Mutations in an antibody Fv directed at a bacterial ferredoxin domain protein

The target was a bacterial (2Fe-2S) ferredoxin domain-containing protein: MDKTKLQENAAKLGIGKYSRHVLLCTGLTCCTEKEGLEAWEELKKQIKEQGLTSGDNACYRTKVGCLRLCESGPIATVYPEGIWYASMTKENIGALVESHLVNGKPLEDLVITKNPLPRDQASSKES

The starting antibody Fv, numbered sequentially along each chain, was: VH: QVQLVQSGAEVKKPGSSVKVSCKASGGSFTIYSYHWVRQAPGQGLEWIGRIFALYGDTNYNQKFKGRATITADKSTSTAYMELSSLRSEDTAVYYCARVDYSSGYLLGYWGQGTLVTVSS VL: QIQLTQSPSSLSASVGDRVTITCSASSSVAYIYWYQQKPGKAPKAWIYYAGSLQSGVPSRFSGSGSGTDYTLTISSLQPEDFATYYCQQNKRGLYTFGGGTKVEIK

Predicted starting complex, target first:
Amino acid sequence: MDKTKLQENAAKLGIGKYSRHVLLCTGLTCCTEKEGLEAWEELKKQIKEQGLTSGDNACYRTKVGCLRLCESGPIATVYPEGIWYASMTKENIGALVESHLVNGKPLEDLVITKNPLPRDQASSKES
Amino acid sequence: QVQLVQSGAEVKKPGSSVKVSCKASGGSFTIYSYHWVRQAPGQGLEWIGRIFALYGDTNYNQKFKGRATITADKSTSTAYMELSSLRSEDTAVYYCARVDYSSGYLLGYWGQGTLVTVSS
Amino acid sequence: QIQLTQSPSSLSASVGDRVTITCSASSSVAYIYWYQQKPGKAPKAWIYYAGSLQSGVPSRFSGSGSGTDYTLTISSLQPEDFATYYCQQNKRGLYTFGGGTKVEIK
């Protein structure tokens, strides 16, 4: 393992300089292959179109195989706010990008639960 | 089926205000942006502004800042555009349109248009 | 902000002709959208993401381009293609339309 080279490559990808990370589950148990891939491609295009690939408010995105909530998919999470979304179809991804990623306001109608990091000591949502 | 139905034609005097409504049906109202676009006789399309209905977040064409106000009423699924200090050059057809997120930022659904005539 | 300049502003062509309309942005944009409008009607969504056709749009239409320069092409003009075509861009909720290109059938 060449640790220095990995660190250089990570810096080129902007790892360490983004403000949000979107993880989109496209696993076959939570949605159809078509639904998952369409949502993923739309997320990439809209992040690019909105200028969210670099700079202030940069949004990193990762396609994942499973977020362990394999129902009513695609499932997405957005960190650091820790917002967990159901039904992140291609169309709802558009609403997510406009509301949450551009304007900073979660798309509350599709929120399953919240687990912000670092944990908010004043407003735990566990109960 | 998504439909946008606008309020009827209006005749206004210079210096007054007009408020056009756009009632949406056939789908969710709150998770979409609604846009206002006008077209003066024989002219092209001119974007006025938009609103994201869930939170009421707005953006305006700089040309209309201070005169245009776009609002949304979630309980009636209706977007509004109010234009103040009207002049004769504000005579136009005013369209509302809803974004179609399945096609990016395309305005996929359009109302029938509302003619606003400003004359003395 | 971003200005879109369409060329030509109008044109006349015969049925069967290849027609090309251009849309130039004042600075680079990721994607351009196209609309068709017939007299007395609201605009219709036509092309999204620069080159993808809306459902129901005939295959003789195509869109292409990147950066600042985009085109809409009709490979074999038909009588029903008489209309005005508008390009549009969006950047962080701020929309801009081009001035339009009127296509007349000769």

All structures and binding outcomes described here were predicted by computation, not measured.

The first trial, VH Y55F, gave a far poorer predicted binder and was discarded. The tyrosine, in CDR-H2, had rested against target K105 and P106 and hydrogen-bonded to the P106 backbone. With phenylalanine, the antibody could not be placed reliably. Since only the hydroxyl was removed, that bond probably helped anchor the loop.

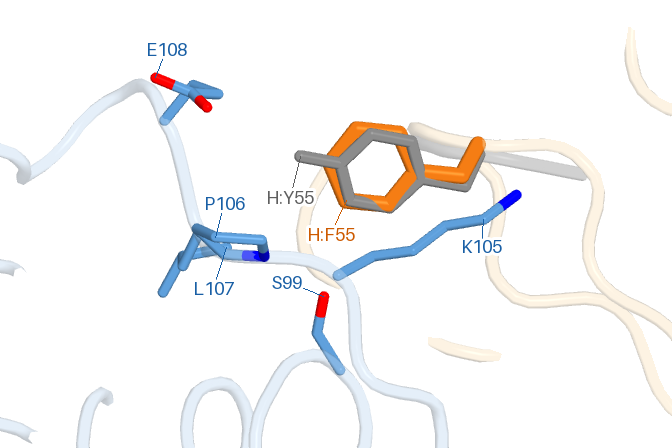
VH Y55F near target K105, P106 and L107, with the old side chain gray, the new one orange and target residues blue. In every panel, a dashed line is a polar contact in that particular model; the description keeps to bonds found in a majority of the models.

VH F52H, also in CDR-H2, was predicted to strengthen binding and became the best design so far. Phenylalanine had lain against target E98 and S99, whereas histidine only grazed A95 and S99. VH Y55 gained contact with target L107 and a hydrogen bond to D109, while VH Y32 and S33 lost their bonds to target E91 and E98, respectively. The benefit may have come from this rearrangement more than from histidine's own contacts.

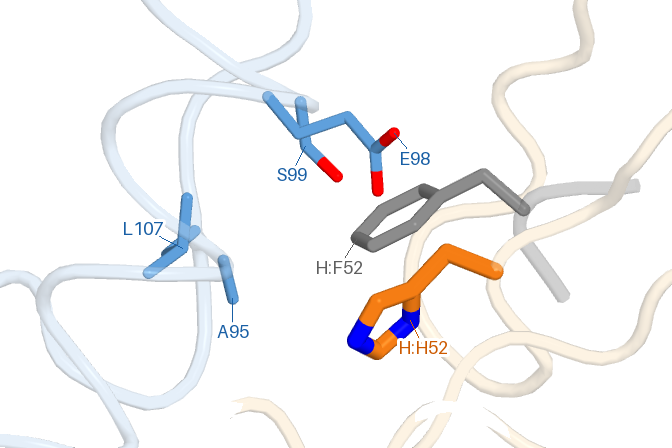
VH F52H beside target A95, E98 and S99.

VH D57N/D100N ranked far worse and was dropped. In CDR-H2, N57 kept the aspartate's hydrogen bond to target S99 but lost the bond to N103 and the contact with K105. In CDR-H3, N100 lost a marginal contact with target E91. Removing a negative charge beside the lysine was a plausible cost, although the mutations were not tested separately.

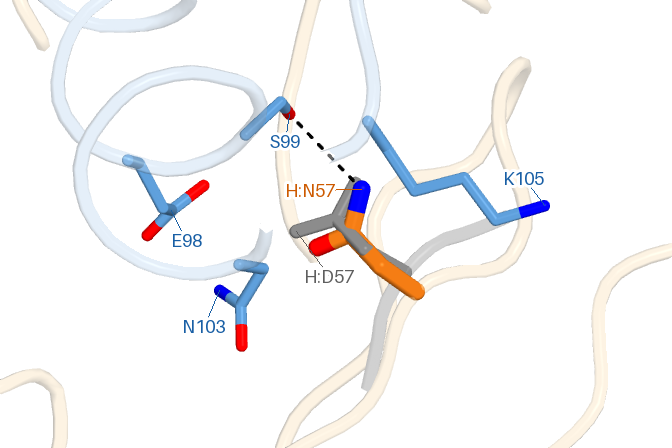
VH D57N with target S99, N103 and K105.

VH S102G left predicted binding essentially unchanged and was not adopted. This CDR-H3 position hydrogen-bonded to target K90 through its backbone, and glycine did the same, suggesting that the serine side chain added little.

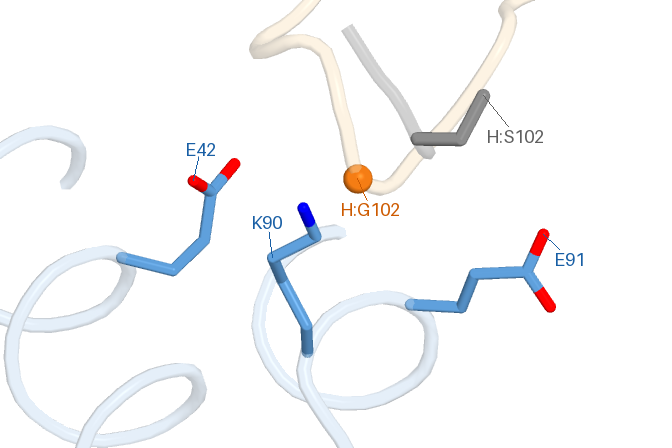
VH S102G near target E42, K90 and E91.

Combining VH Y101H/Y105A with VL Y49T produced a large predicted loss, and the tyrosines were retained. In CDR-H3, Y101 had covered target E91, G94 and A95 and hydrogen-bonded to E98, while Y105 had bonded to Q46 and the G94 backbone. VL Y49, in CDR-L2, had bonded to target E42 and Q46. The variant had no dependable binding geometry, perhaps because smaller side chains could not span these helical surfaces.

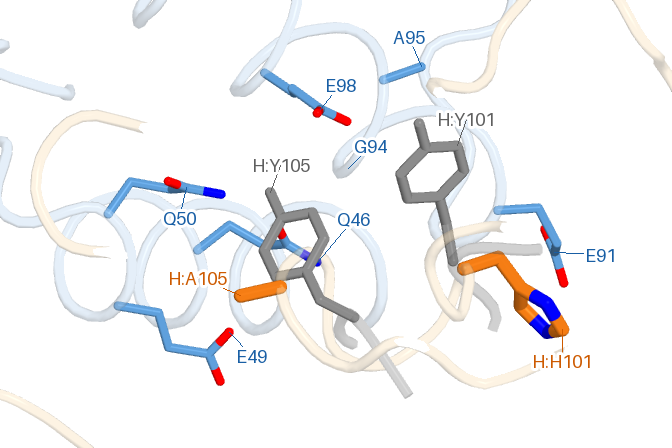
VH Y101H/Y105A among target Q46, E49, G94 and E98.

VH S33I/Y55F/G104A was predicted to destabilize the complex greatly and was rejected. S33, in CDR-H1, had only brushed target E98, and G104, in CDR-H3, had skimmed E42 and Q46. No trustworthy model of the new complex emerged. Added bulk may have mattered, as may losing the VH Y55 hydroxyl, which in the best design so far bonded to target D109.

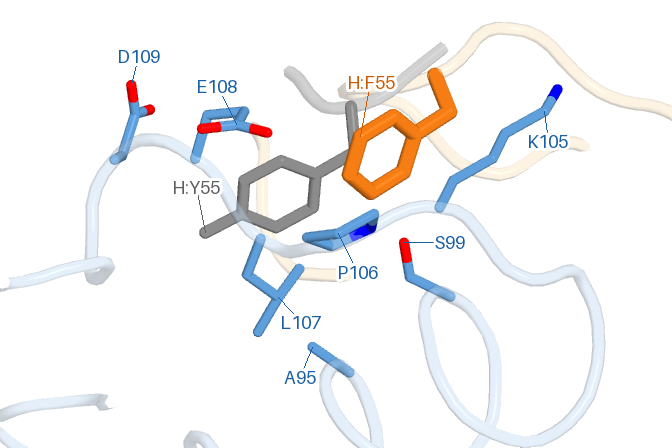
VH Y55F with target P106, L107 and D109.

VH Y55Q/Y105H with VL Y31H ranked about level with the best design so far, which stayed in place. VH Q55 exchanged the bond to target D109 for bonds to K105 and the P106 backbone. VH H105 preserved the bonds to target Q46 and G94 and added one to E49, while VL H31, in CDR-L1, still met target K45 and E49. Polar replacements thus seemed able to stand in for these tyrosines, at least together.

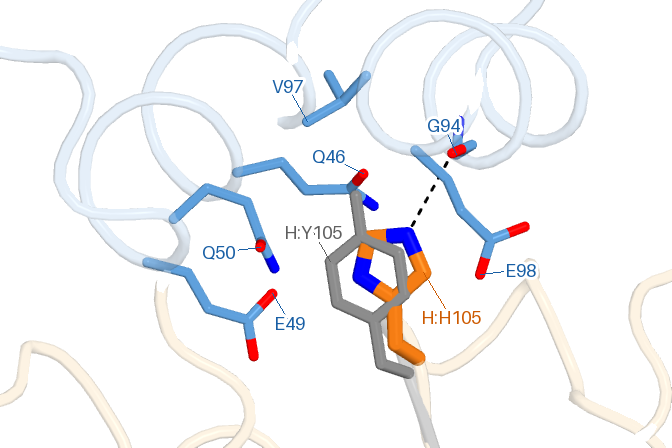
VH Y105H among target Q46, E49, G94 and E98.

VH Y101Q with VL K91Y/R92D made a much poorer predicted binder and was set aside. In CDR-L3, K91 had touched target G51, and R92 had hydrogen-bonded to Q50 and the G51 backbone. The new contacts could not be assigned with confidence. Possible causes included losing the VH Y101 ring from the target helix and introducing a carboxylate near backbone carbonyls.

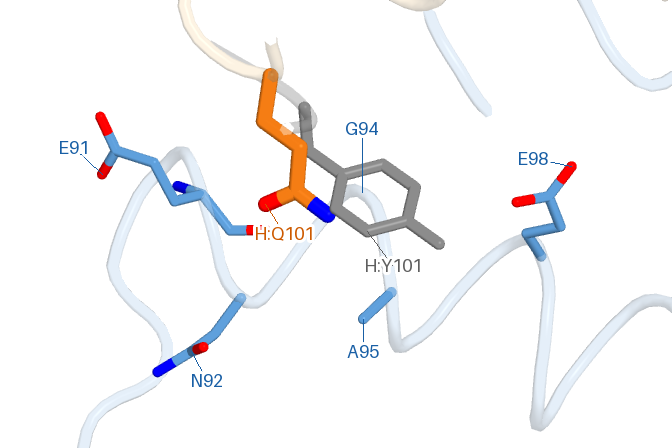
VH Y101Q, overlaid on the earlier design's pose, with target E91, G94, A95 and E98.

VH S102R with VL Y33F/Y95A was predicted to weaken binding sharply and was not kept. The arginine reached target E91 but brought its positive charge close to K90. VL F33, in CDR-L1, still touched target E49 but could not hydrogen-bond to it, and VL A95, in CDR-L3, lost the bond to target E98. Repulsion and the missing hydroxyls could each have contributed.

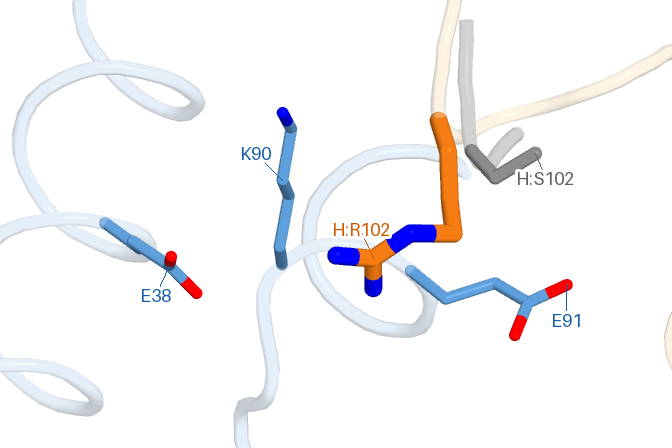
VH S102R near target E38, K90 and E91.

A large predicted loss followed VH S33R/Y55F/D57G, which was abandoned. These mutations put a long side chain near target E98 and removed the CDR-H2 groups that had bonded to target D109, S99 and N103. The variant's placement was uncertain, but any attraction between arginine and E98 apparently failed to compensate.

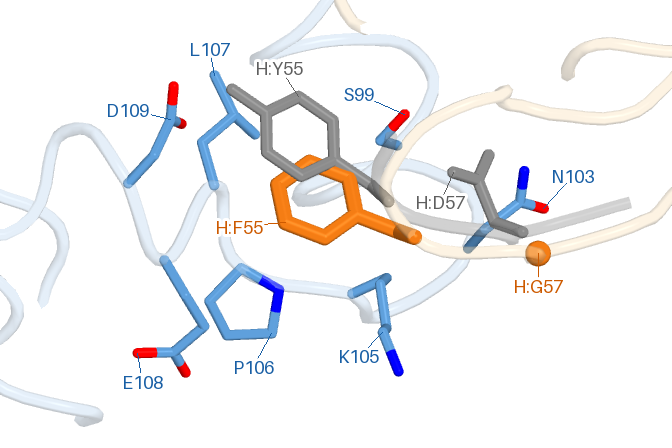
VH Y55F/D57G, superimposed on the earlier design's pose, with target S99, N103, K105 and D109.

VH Y101P with VL Y49E ranked much worse and was discarded. No reliable complex was obtained, so the explanation rested on the old contacts. Proline removed the tyrosine that bonded to target E98 and may have distorted CDR-H3, while glutamate put a negative charge where VL Y49 had bonded to the acidic target E42.

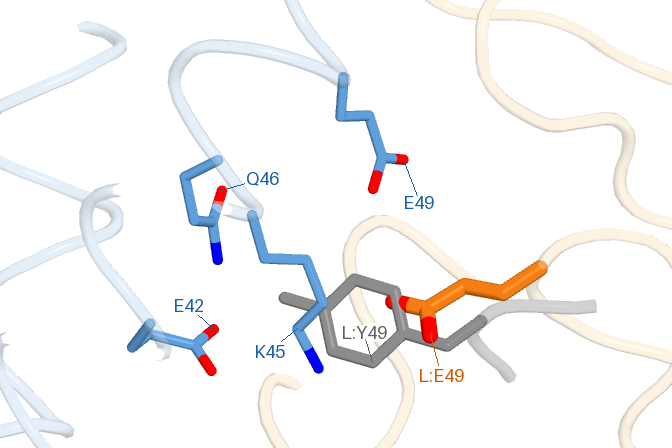
VL Y49E beside target E42, K45 and Q46.

VH L106P with VL K91L/Y95W was predicted to destabilize the complex severely and was rejected. VH L106, in CDR-H3, had made no lasting target contact, so proline might have acted through loop shape. VL K91 had touched target G51, and tryptophan lacked the hydroxyl with which VL Y95 reached target E98. With the binding geometry unresolved, the contacts could not single out a cause.

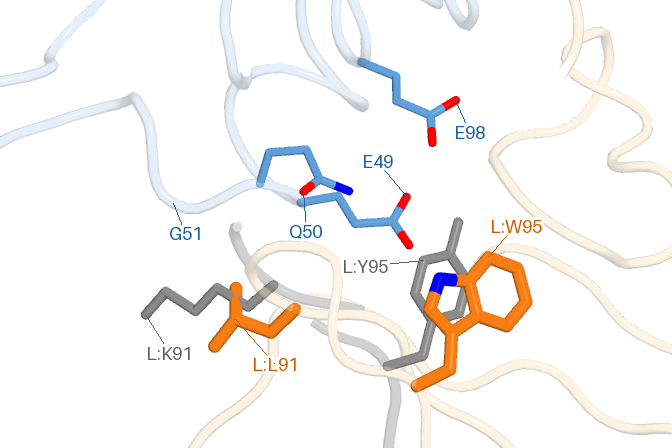
VL K91L/Y95W with target Q50, G51 and E98.

VL N90H alone gave a far poorer predicted binder and was dropped. This CDR-L3 asparagine had sat against target E49, and the histidine variant could not be positioned convincingly. A rigid ring may have fitted poorly where a slimmer amide had been accommodated.

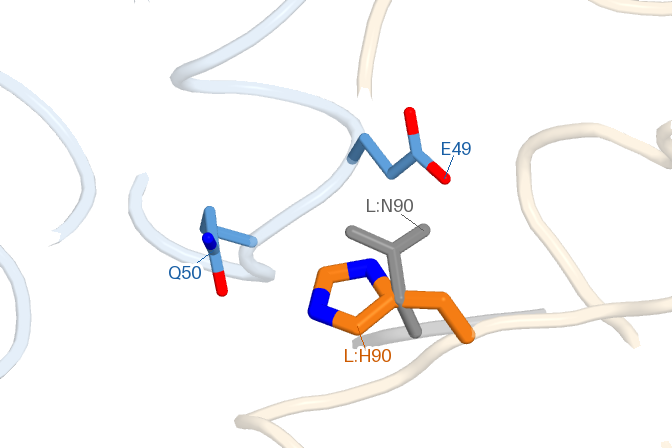
VL N90H beside target E49 and Q50.

VH S102G/S103R brought a predicted gain and became the best design so far. In CDR-H3, G102 lost the backbone bond to target K90, and R103 lightly touched E42, where serine had made no steady contact. The neighbouring VH G104 gained a backbone hydrogen bond to target E42. Because S102G alone had been neutral, the arginine probably made the difference, perhaps drawing the loop toward the glutamate with help from the flexible glycine.

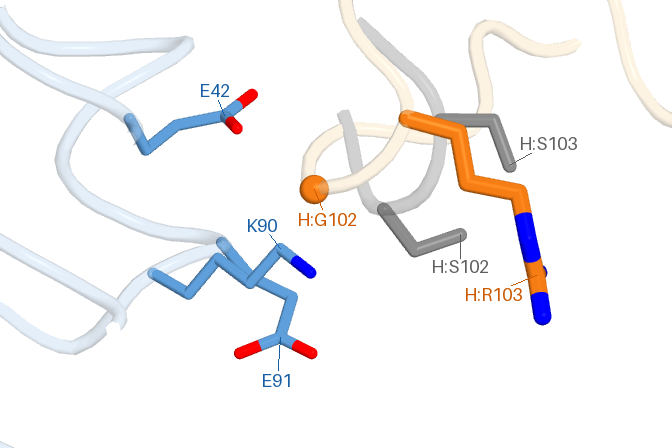
VH S102G/S103R near target E42, K90 and E91.

VH H52F with VL N90Q/K91L ranked better than that design and was carried forward. The restored VH F52 leaned on target S99. VL Q90 hydrogen-bonded to target Q50, which the shorter asparagine had scarcely reached, and VL L91 lay against Q50 where lysine had met G51. VH T30 and I31 also engaged target D109, although VH L54 lost contact with it. A closer fit around Q50 was a plausible explanation, but no mutation could be credited individually.

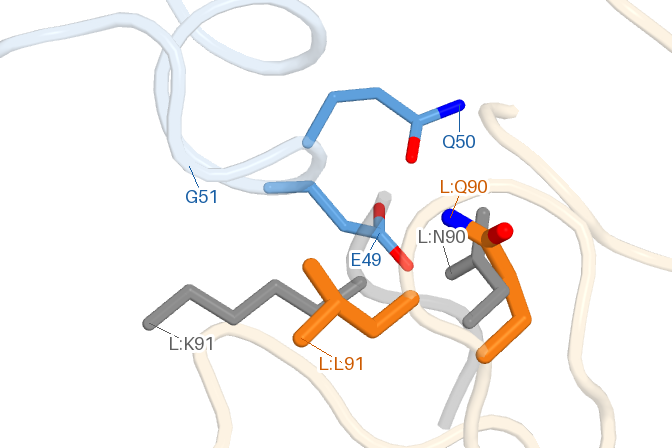
VL N90Q/K91L with target E49, Q50 and G51.

This was the best design overall, a far better predicted binder than the start, with a confidently modelled interface. It differed by VH S102G/S103R and VL N90Q/K91L: VH: QVQLVQSGAEVKKPGSSVKVSCKASGGSFTIYSYHWVRQAPGQGLEWIGRIFALYGDTNYNQKFKGRATITADKSTSTAYMELSSLRSEDTAVYYCARVDYGRGYLLGYWGQGTLVTVSS VL: QIQLTQSPSSLSASVGDRVTITCSASSSVAYIYWYQQKPGKAPKAWIYYAGSLQSGVPSRFSGSGSGTDYTLTISSLQPEDFATYYCQQQLRGLYTFGGGTKVEIK

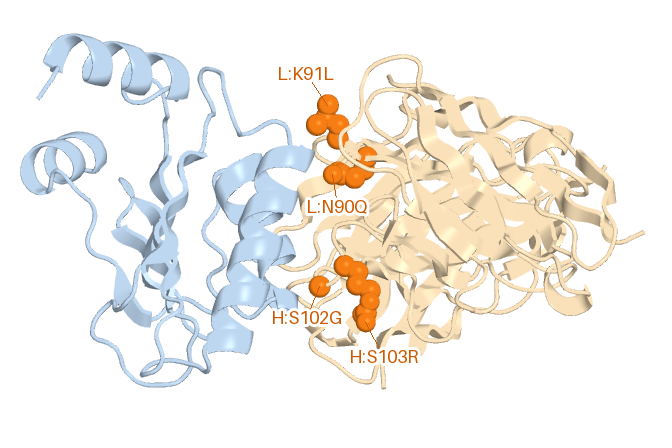
The whole final complex, with the target pale blue, the binder pale orange and side chains differing from the start as orange spheres.

Taken together, the predictions favored aromatic side chains able to donate hydrogen bonds along the target's glutamate-rich helices. VH Y101 engaged target E98, supported by VH S33 and a salt bridge from VH R50, while VH Y105 and VL Y31, Y33 and Y49 covered the helix running from target E42 to Q50. At the target's K105 to D109 loop, they favored a hydrogen-bonding side chain at VH 55 and probably an acid at VH 57. They also favored glycine and arginine at VH 102 and 103, near target E42, and, as part of a combined change, glutamine and leucine at VL 90 and 91, against target Q50. VH 52 accommodated histidine or phenylalanine, depending on context.

The clearest things to avoid were phenylalanine at VH 55 and histidine at VL 90. Trials with several mutations also argued, less directly, against replacing VH Y101, removing the hydroxyls of VL Y33 and Y95, or placing like charges beside target K90 and E42.